# Substitutions in a minibinder against a Methylococcus amidase

The binder covered a surface of the Methylococcus N-acetylmuramoyl-L-alanine amidase made of loops, short helical stretches and a strand, where exposed aromatic rings lay among charged side chains. All structures and binding outcomes here were predicted by computation, and none was measured.

Target sequence: MNHIPARTAWAEARGEGEAGMQGVMNVIFRRAQRPGWWGRTPDEVCLNPRQFSCWNEGDPNKAKAEAVDARDRAFSIALKLESQALKGTLPDITGEATHYFDDSLLKKPPHWARAMVKTAVIGRLHFFKERD

Starting binder, 91 residues: QLSSIIERLDKQLAIYMRADGSESDELTEAEKKEFKKVQKALMPSIDSEEFKAELRKMSKTELEILKELAAKEGDPEFAAKLKKAIDEALQ

In silico complex, binder last:
């Protein structure tokens, strides 16, 4: 399966438009630049178990992400974003984020959010970076 | 031997700090069982300078979350020793 970062951004954020998918793509590629366990390539980052829920066993978006092609307008945009990220020309609009969650969790945020710095809100997505 | 233990610890931390927040942060029973094995394997080295050197490679966020994970899922002795090692690494 090719274009794994584009499929990930599409599955995670297609409802948030281009900017939302760009934010998720920014997170993927920033994680790939950090040495350690997140993954050494954008593909490995996306497929690291349980990191992006669209790839979890039983997630309804998994089959959709596997099947989508460029006839889907949002996926065509995700492919463009991926190409730009691979070339190193995709602007980071997340403030160097490595994590995010959507509005559905605002009342009970992920426990890691208290230990991080909120850096951006894009549509329904709230982005965070680690404190240093 | 310590490097493989650190990789297993990092995988547990990664699950606890997944990239998106769209599902439960809780470890599964299998993951909790793995964490117990990792803590047992780490205990002999937990006071070592080698382990503290590995901790210094981690961000403040990772270290804070690691303390939380150990407090929640670890034995009290392990959690206390890990907290001490983290606090010393941050000095």
């Amino acid at each position: 399966m090719n274009h794994i970062p584009a499929r990930t951004a599409w599955a995670e954020a297609r409802g948030e438009g281009e900017a939302g998918m760009q934010g998720v793509m920014n997170v993927i590629f920033r994680r790939a630049q950090r040495p350690g366990w997140w993954g050494r390539t954008p593909d490995e980052v996306c497929l690291n178990p349980r990191q992006f829920s669209c790839w979890n066993e039983g997630d309804p978006n998994k089959a959709k992400a596997e099947a989508v092609d460029a006839r889907d307008r949002a996926f065509s945009i995700a492919l463009k974003l991926e190409s730009q990220a691979l070339k190193g020309t995709l602007p980071d609009i997340t403030g160097e984020a490595t994590h995010y969650f959507d509005d559905s969790l605002l009342k009970k945020p992920p426990h890691w959010a208290r230990a991080m710095v909120k850096t951006a809100v894009i549509g329904r997505l709230h982005f965070f970076k680690e404190r240093d | 031997q310590l490097s493989s233990i650190i990789e297993r610890l990092d995988k547990q931390l990664a699950i606890y700090m997944r990239a998106d927040g769209s599902e439960s942060d809780e470890l599964t029973e299998a993951e909790k069982k793995e964490f117990k094995k990792v803590q047992k394997a780490l205990m002999p080295s937990i006071d070592s300078e080698e382990f503290k050197a590995e901790l210094r490679k981690m961000s403040k966020t990772e270290l804070e979350i690691l303390k939380e994970l150990a407090a929640k899922e670890g034995d009290p002795e392990f959690a206390a020793k890990l907290k001490k090692a983290i606090d010393e690494a941050l000095q």

The binder's first helix lay against target W37, and the following loop ran past target Q51, F52 and Y100. Its second helix faced target R50, and its fourth reached target A115 and E130. Each round was compared with the parent sequence, meaning the best design up to that point.

## 1. E31→K

Modeling E31→K suggested poorer binding to the target. In the binder's second helix, E31 had formed a salt bridge with target R50. Lysine would put a positive charge beside that arginine, a likely source of repulsion, but the variant could not be placed reliably enough to read its contacts. The substitution was dropped.

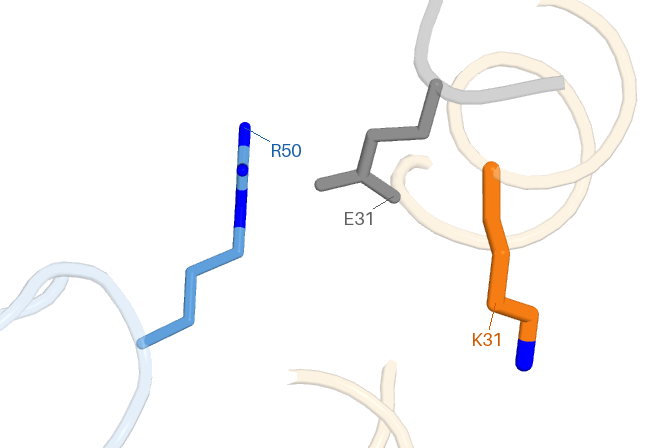
E31→K near target R50, with the old side chain in gray, the new one in orange and target residues in blue. Here and below, any dashes link polar atoms that lie close in one sampled model; the text follows the consensus of the predictions, so the two can differ.

## 2. E31→Y and E68→P

With E31→Y and E68→P, predicted affinity fell, and the binding geometry was uncertain. Tyrosine could not supply the charge that had paired with target R50. Binder E68 had only grazed target H111 and R114, but proline lacks a backbone NH and may have disturbed the fourth helix. Either change could have been responsible, and neither was kept.

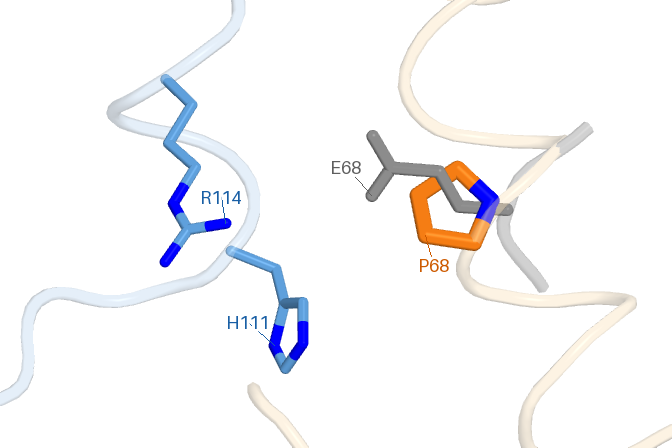
E68→P with target H111 and R114.

## 3. E31→W and E64→Q

Predicted binding after E31→W and E64→Q was far worse than that of the parent sequence. Again no dependable arrangement emerged. Binder E64, in the fourth helix, had made only glancing contact with target R131, so suspicion fell on the bulky tryptophan replacing the partner of target R50. The pair did not separate the effects, and both were discarded.

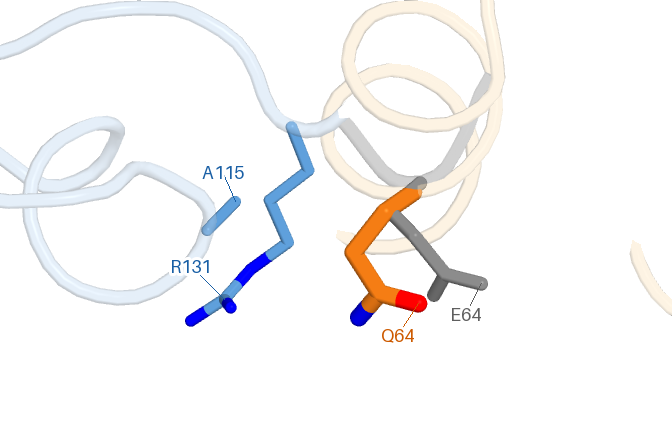
E64→Q with target A115 and R131.

## 4. A19→K and D20→Q

With A19→K and D20→Q, the binder was expected to hold the target less firmly. In the binder's loop, A19 had made backbone hydrogen bonds with target Q51 and Y100, while D20 hydrogen-bonded to target Q51 and S53 and rested against F52 and Y100. Longer side chains may not have fitted this close approach, although the modeled placement was too uncertain to show it. The parent sequence stood.

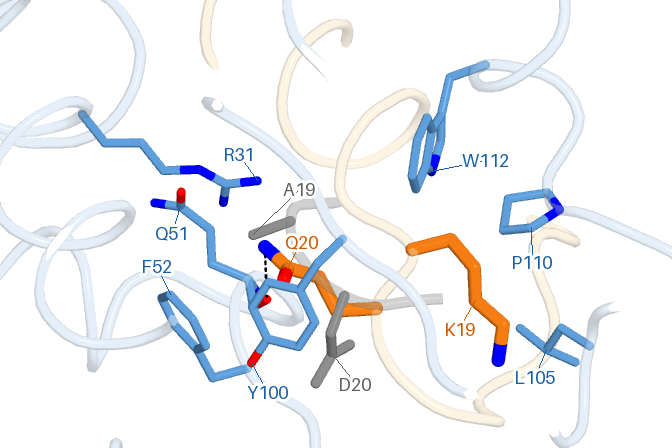
A19→K and D20→Q among target residues including Q51, F52, Y100 and W112.

## 5. T61→S and E62→R

T61→S and E62→R were evaluated together, and the prediction was strongly favorable. Both sat in the binder's fourth helix. Serine kept threonine's hydrogen bonds to the backbone of target A115 and R131 while giving up nonpolar contact with A115 and M116. Binder K60 and S61 also gained backbone hydrogen bonds with target R131, although binder G21 lost one with target Y100.

Binder E62 had paired with target R34 but lay close to the like-charged target E130. Arginine instead formed a salt bridge with E130 and leaned against target W37. Relief of repulsion and a closer backbone fit were both plausible contributors, and neither substitution could be credited alone. Both entered the parent sequence.

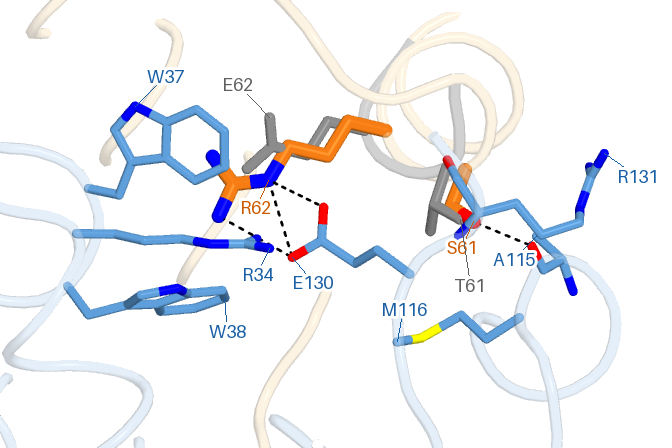
T61→S and E62→R with target residues including R34, W37, A115, E130 and R131.

## 6. E23→I and T28→L

Modeling E23→I and T28→L pointed to weaker binding. In the parent sequence, binder E23 had no persistent target contact and T28 only brushed target R50. Neither new hydrophobic side chain found a partner. Elsewhere, binder Y16 lost its hold on target H111, while M17 gained contact with target H99. A shift in the loop may have been the cost, and the pair was set aside.

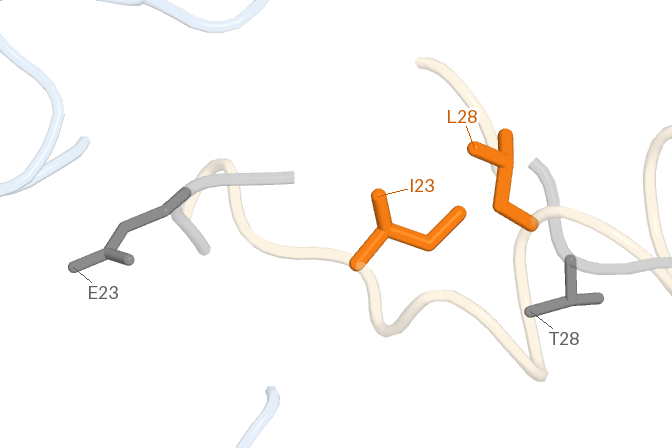
E23→I and T28→L, with the old binder overlaid on the new pose and no target residue near enough to draw.

## 7. R62→F

As a result of R62→F, computed affinity declined. Phenylalanine kept contact with target W37 and E130 and added W38, but the salt bridge to E130 disappeared. The extra aromatic contact apparently did not compensate, perhaps because a rigid ring suited this partly charged pocket poorly. R62 was retained.

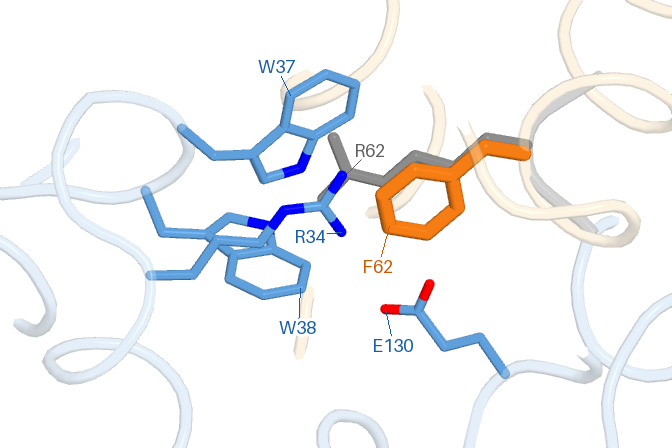
R62→F with target R34, W37, W38 and E130.

## 8. A14→V

Predicted binding after A14→V was on par with that of the parent sequence. This first-helix position kept its hydrogen bond through the backbone to target Q51, and valine added contact with target W37, W38 and Q51. Binder G21 also regained its bond to target Y100. The added contacts brought no clear benefit, so alanine stayed.

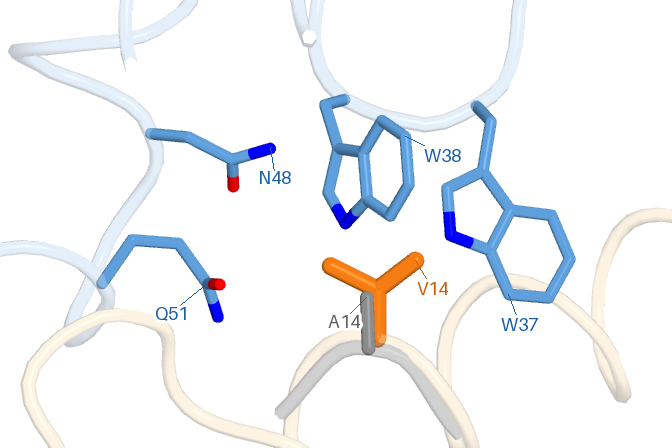
A14→V with target W37, W38, N48 and Q51.

## 9. D10→A

With D10→A, the binder was predicted to hold the target more firmly. In the parent sequence, this first-helix aspartate had no lasting contact, whereas alanine settled against target W37. Binder I15 also reached target R50, and the bond between binder G21 and target Y100 returned. A small, helix-favoring methyl group probably suited the tryptophan's surface better than a carboxylate. A10 was carried forward.

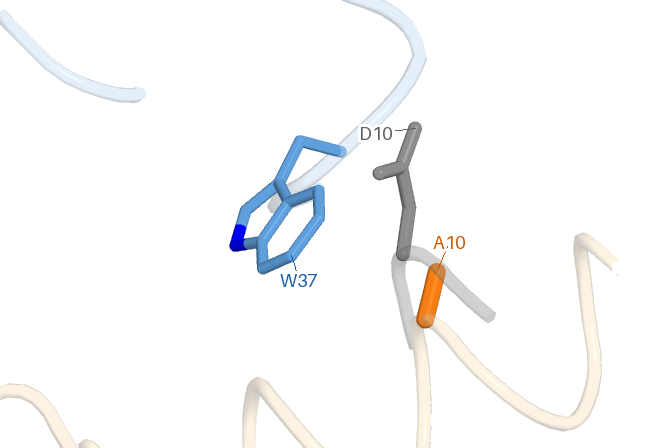
D10→A beside target W37.

## 10. A10→R and R62→Q

The predicted effect of A10→R with R62→Q was unfavorable. Binder R10 still touched target W37. Glutamine at 62 kept its contacts with target W37 and E130, but a neutral hydrogen bond replaced the salt bridge. Binder I15 and R18 also lost contact with target R50 and Q51, respectively. The cost could not be assigned to one substitution, and neither was adopted.

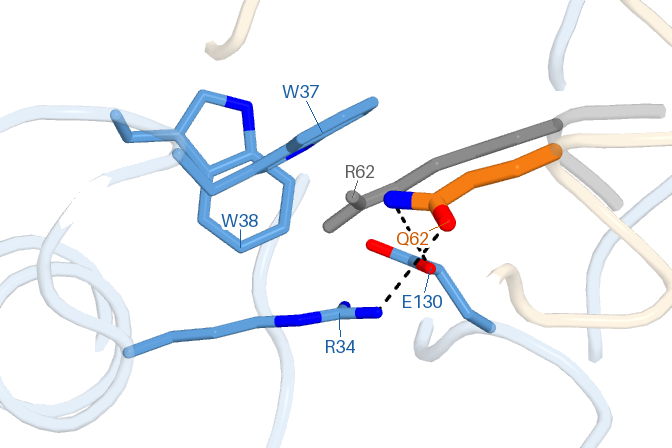
R62→Q with target R34, W37, W38 and E130.

## 11. E31→M

Modeling E31→M suggested poorer binding. Methionine lay against target R50 but could not form a salt bridge, and binder I15, M17 and D25 each lost an interaction. Together with the lysine variant, this implied that R50 was best served by an opposite charge and that nonpolar contact was not enough. E31 remained.

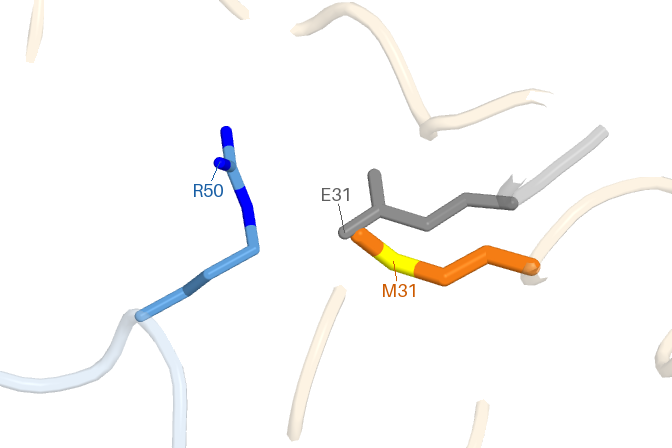
E31→M beside target R50.

## 12. R62→L

With R62→L, predicted affinity was essentially unchanged. Leucine gave up the salt bridge to target E130, though it still touched that residue, and moved from target W37 to W38. It also removed a positive charge from near target R34, and binder M58 came into contact with target W37. The salt bridge therefore seemed replaceable, although the contacts did not clearly explain why leucine fared better than phenylalanine. The parent sequence kept R62.

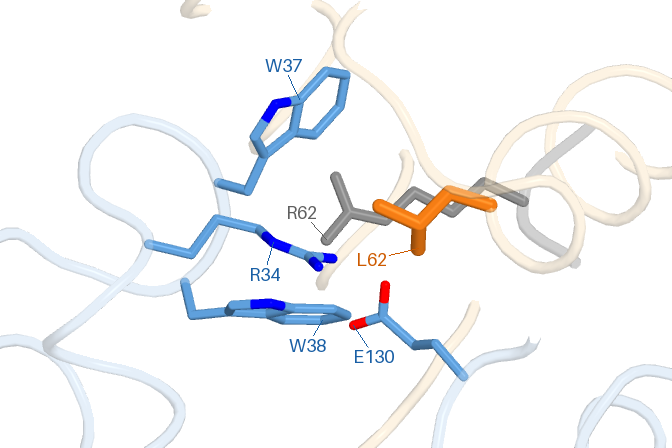
R62→L with target R34, W37, W38 and E130.

## 13. M58→F

Predicted binding after M58→F was better than that of the parent sequence. In the loop before the binder's fourth helix, methionine had found no consistent partner. Phenylalanine rested against target W37, and the ring probably covered the exposed tryptophan better than a flexible chain could. Binder R18 lost contact with target Q51, but F58 was carried forward.

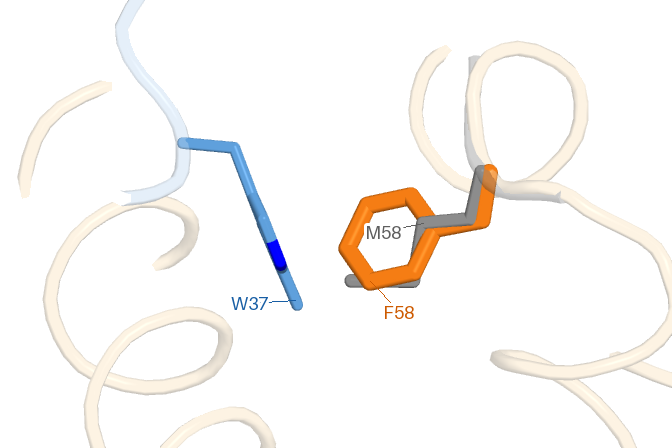
M58→F beside target W37.

## 14. S61→V

With S61→V, the binder was expected to hold the target far less firmly. Valine touched target A115, E130 and R131, but serine's hydrogen bonds to the A115 and R131 backbone were gone, as were the backbone bonds from binder positions 60 and 61 to R131. The original threonine, similar in shape to valine, had bonded to both residues, so the missing hydroxyl was the likeliest cause. S61 stayed.

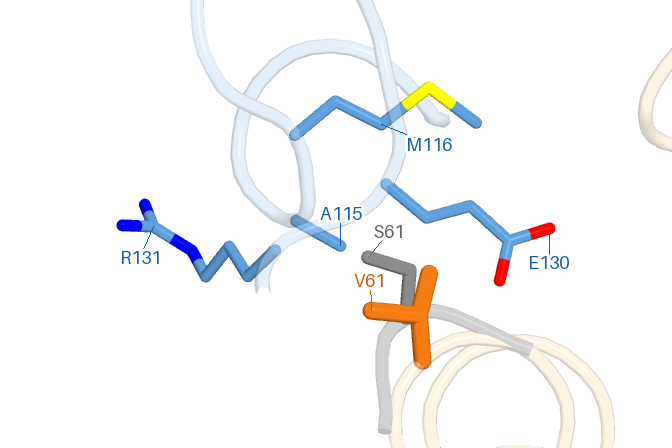
S61→V with target A115, M116, E130 and R131.

## 15. D20→F

D20→F was evaluated, and the prediction was unfavorable. Aspartate had hydrogen-bonded to target Q51 and S53 and nestled against F52 and Y100, despite the nearby negative charge of target E12. Phenylalanine only skimmed the site, and neighboring binder A19 lost part of its grip on target Q51. The ring was probably too large and could not replace the polar bonds, so it was not kept.

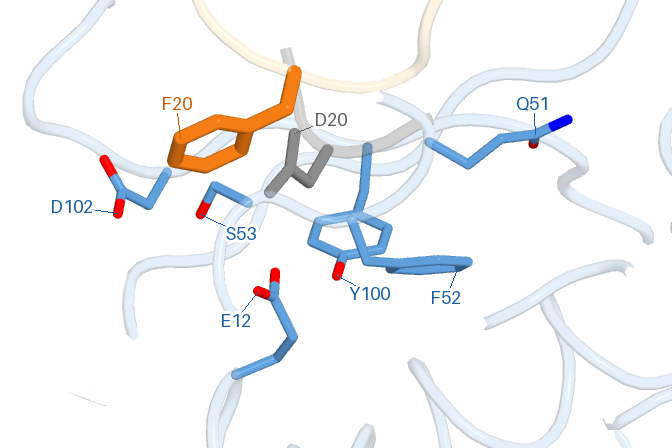
D20→F with target E12, Q51, F52, S53, Y100 and D102.

## 16. E64→Y

Modeling E64→Y suggested unchanged binding. Glutamate had sat at the fringe of target A115 and R131, and tyrosine merely brushed A115. This fourth-helix position appeared too peripheral to matter much, and E64 was left in place.

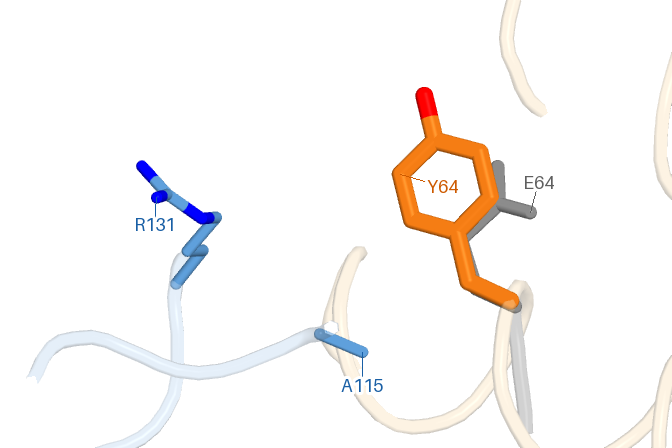
E64→Y with target A115 and R131.

## 17. R18→K and R62→A

As a result of R18→K and R62→A, predicted affinity dropped sharply. In the binder's loop, lysine reproduced arginine's contact with target R50 and its hydrogen bond through the backbone to target W112. Alanine at 62 still touched target W37 but lost all contact with E130, which even leucine had preserved. That made the shortened side chain the likelier cause, though it was not tested alone. Both substitutions were discarded.

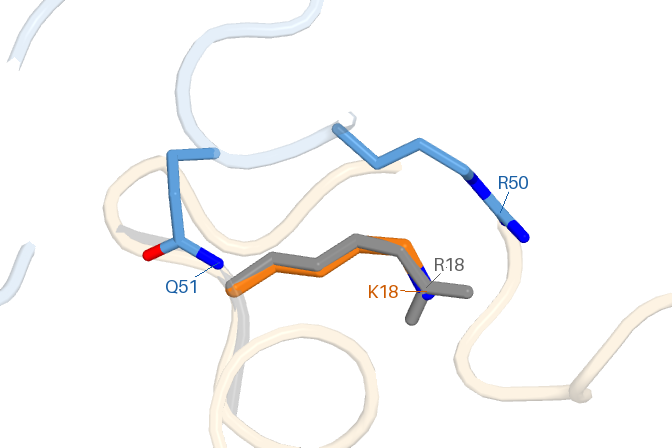
R18→K with target R50 and Q51.

## 18. D20→A

Predicted binding after D20→A was worse than that of the parent sequence. Alanine retained the backbone bond to target Q51 and contact with F52 and Y100, but lost the hydrogen bonds to S53. Binder A19 also loosened from target Q51. Since a small replacement fell short as a large one had, aspartate's polar bonds seemed to matter beyond its size. D20 was retained.

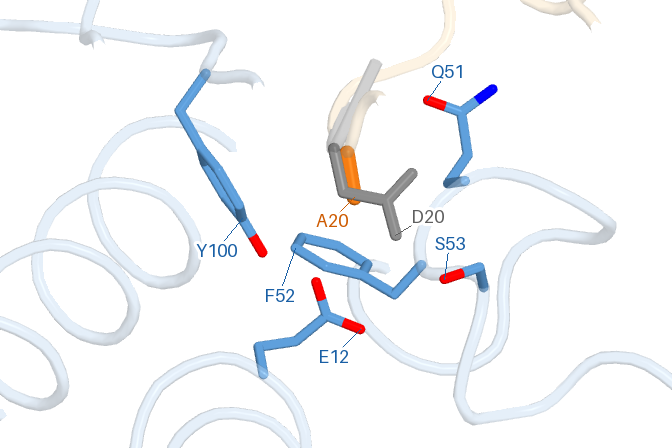
D20→A with target E12, Q51, F52, S53 and Y100.

## What the predictions favored

The best design came from round 13 and carried D10→A, M58→F, T61→S and E62→R. It was predicted to bind far better than the starting binder, with a confidently modeled interface.

Final sequence: QLSSIIERLAKQLAIYMRADGSESDELTEAEKKEFKKVQKALMPSIDSEEFKAELRKFSKSRLEILKELAAKEGDPEFAAKLKKAIDEALQ

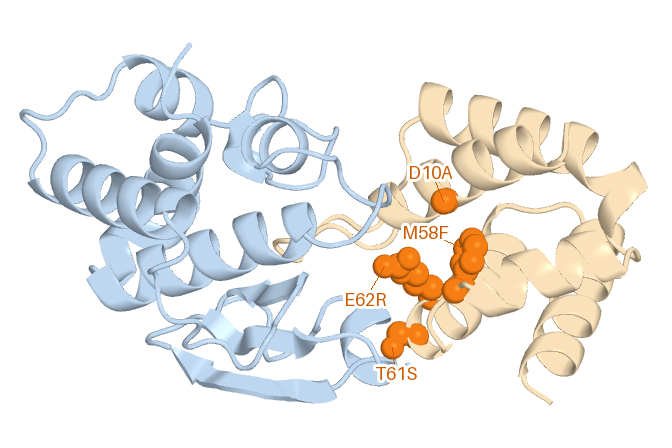
The final complex, with the target in pale blue, the binder in pale orange and side chains that differ from the start as orange spheres.

The predictions favored nonpolar cover for target W37, supplied by alanine at binder position 10 and phenylalanine at 58. Extra bulk at binder positions 14 and 64 brought no gain. The binder's loop did best with A19 and D20, which kept its backbone against target Q51 and Y100 and provided hydrogen bonds to S53. Target R50 was best matched by glutamate at binder position 31.

In the binder's fourth helix, the models favored a small hydroxyl-bearing residue at 61 for the backbone of target A115 and R131. Position 62 did best with arginine or leucine, each reaching both target E130 and a tryptophan. The changes to avoid, by these predictions, were removing the hydroxyl at 61, placing phenylalanine or probably alanine at 62, and replacing the carboxylates at 20 and 31.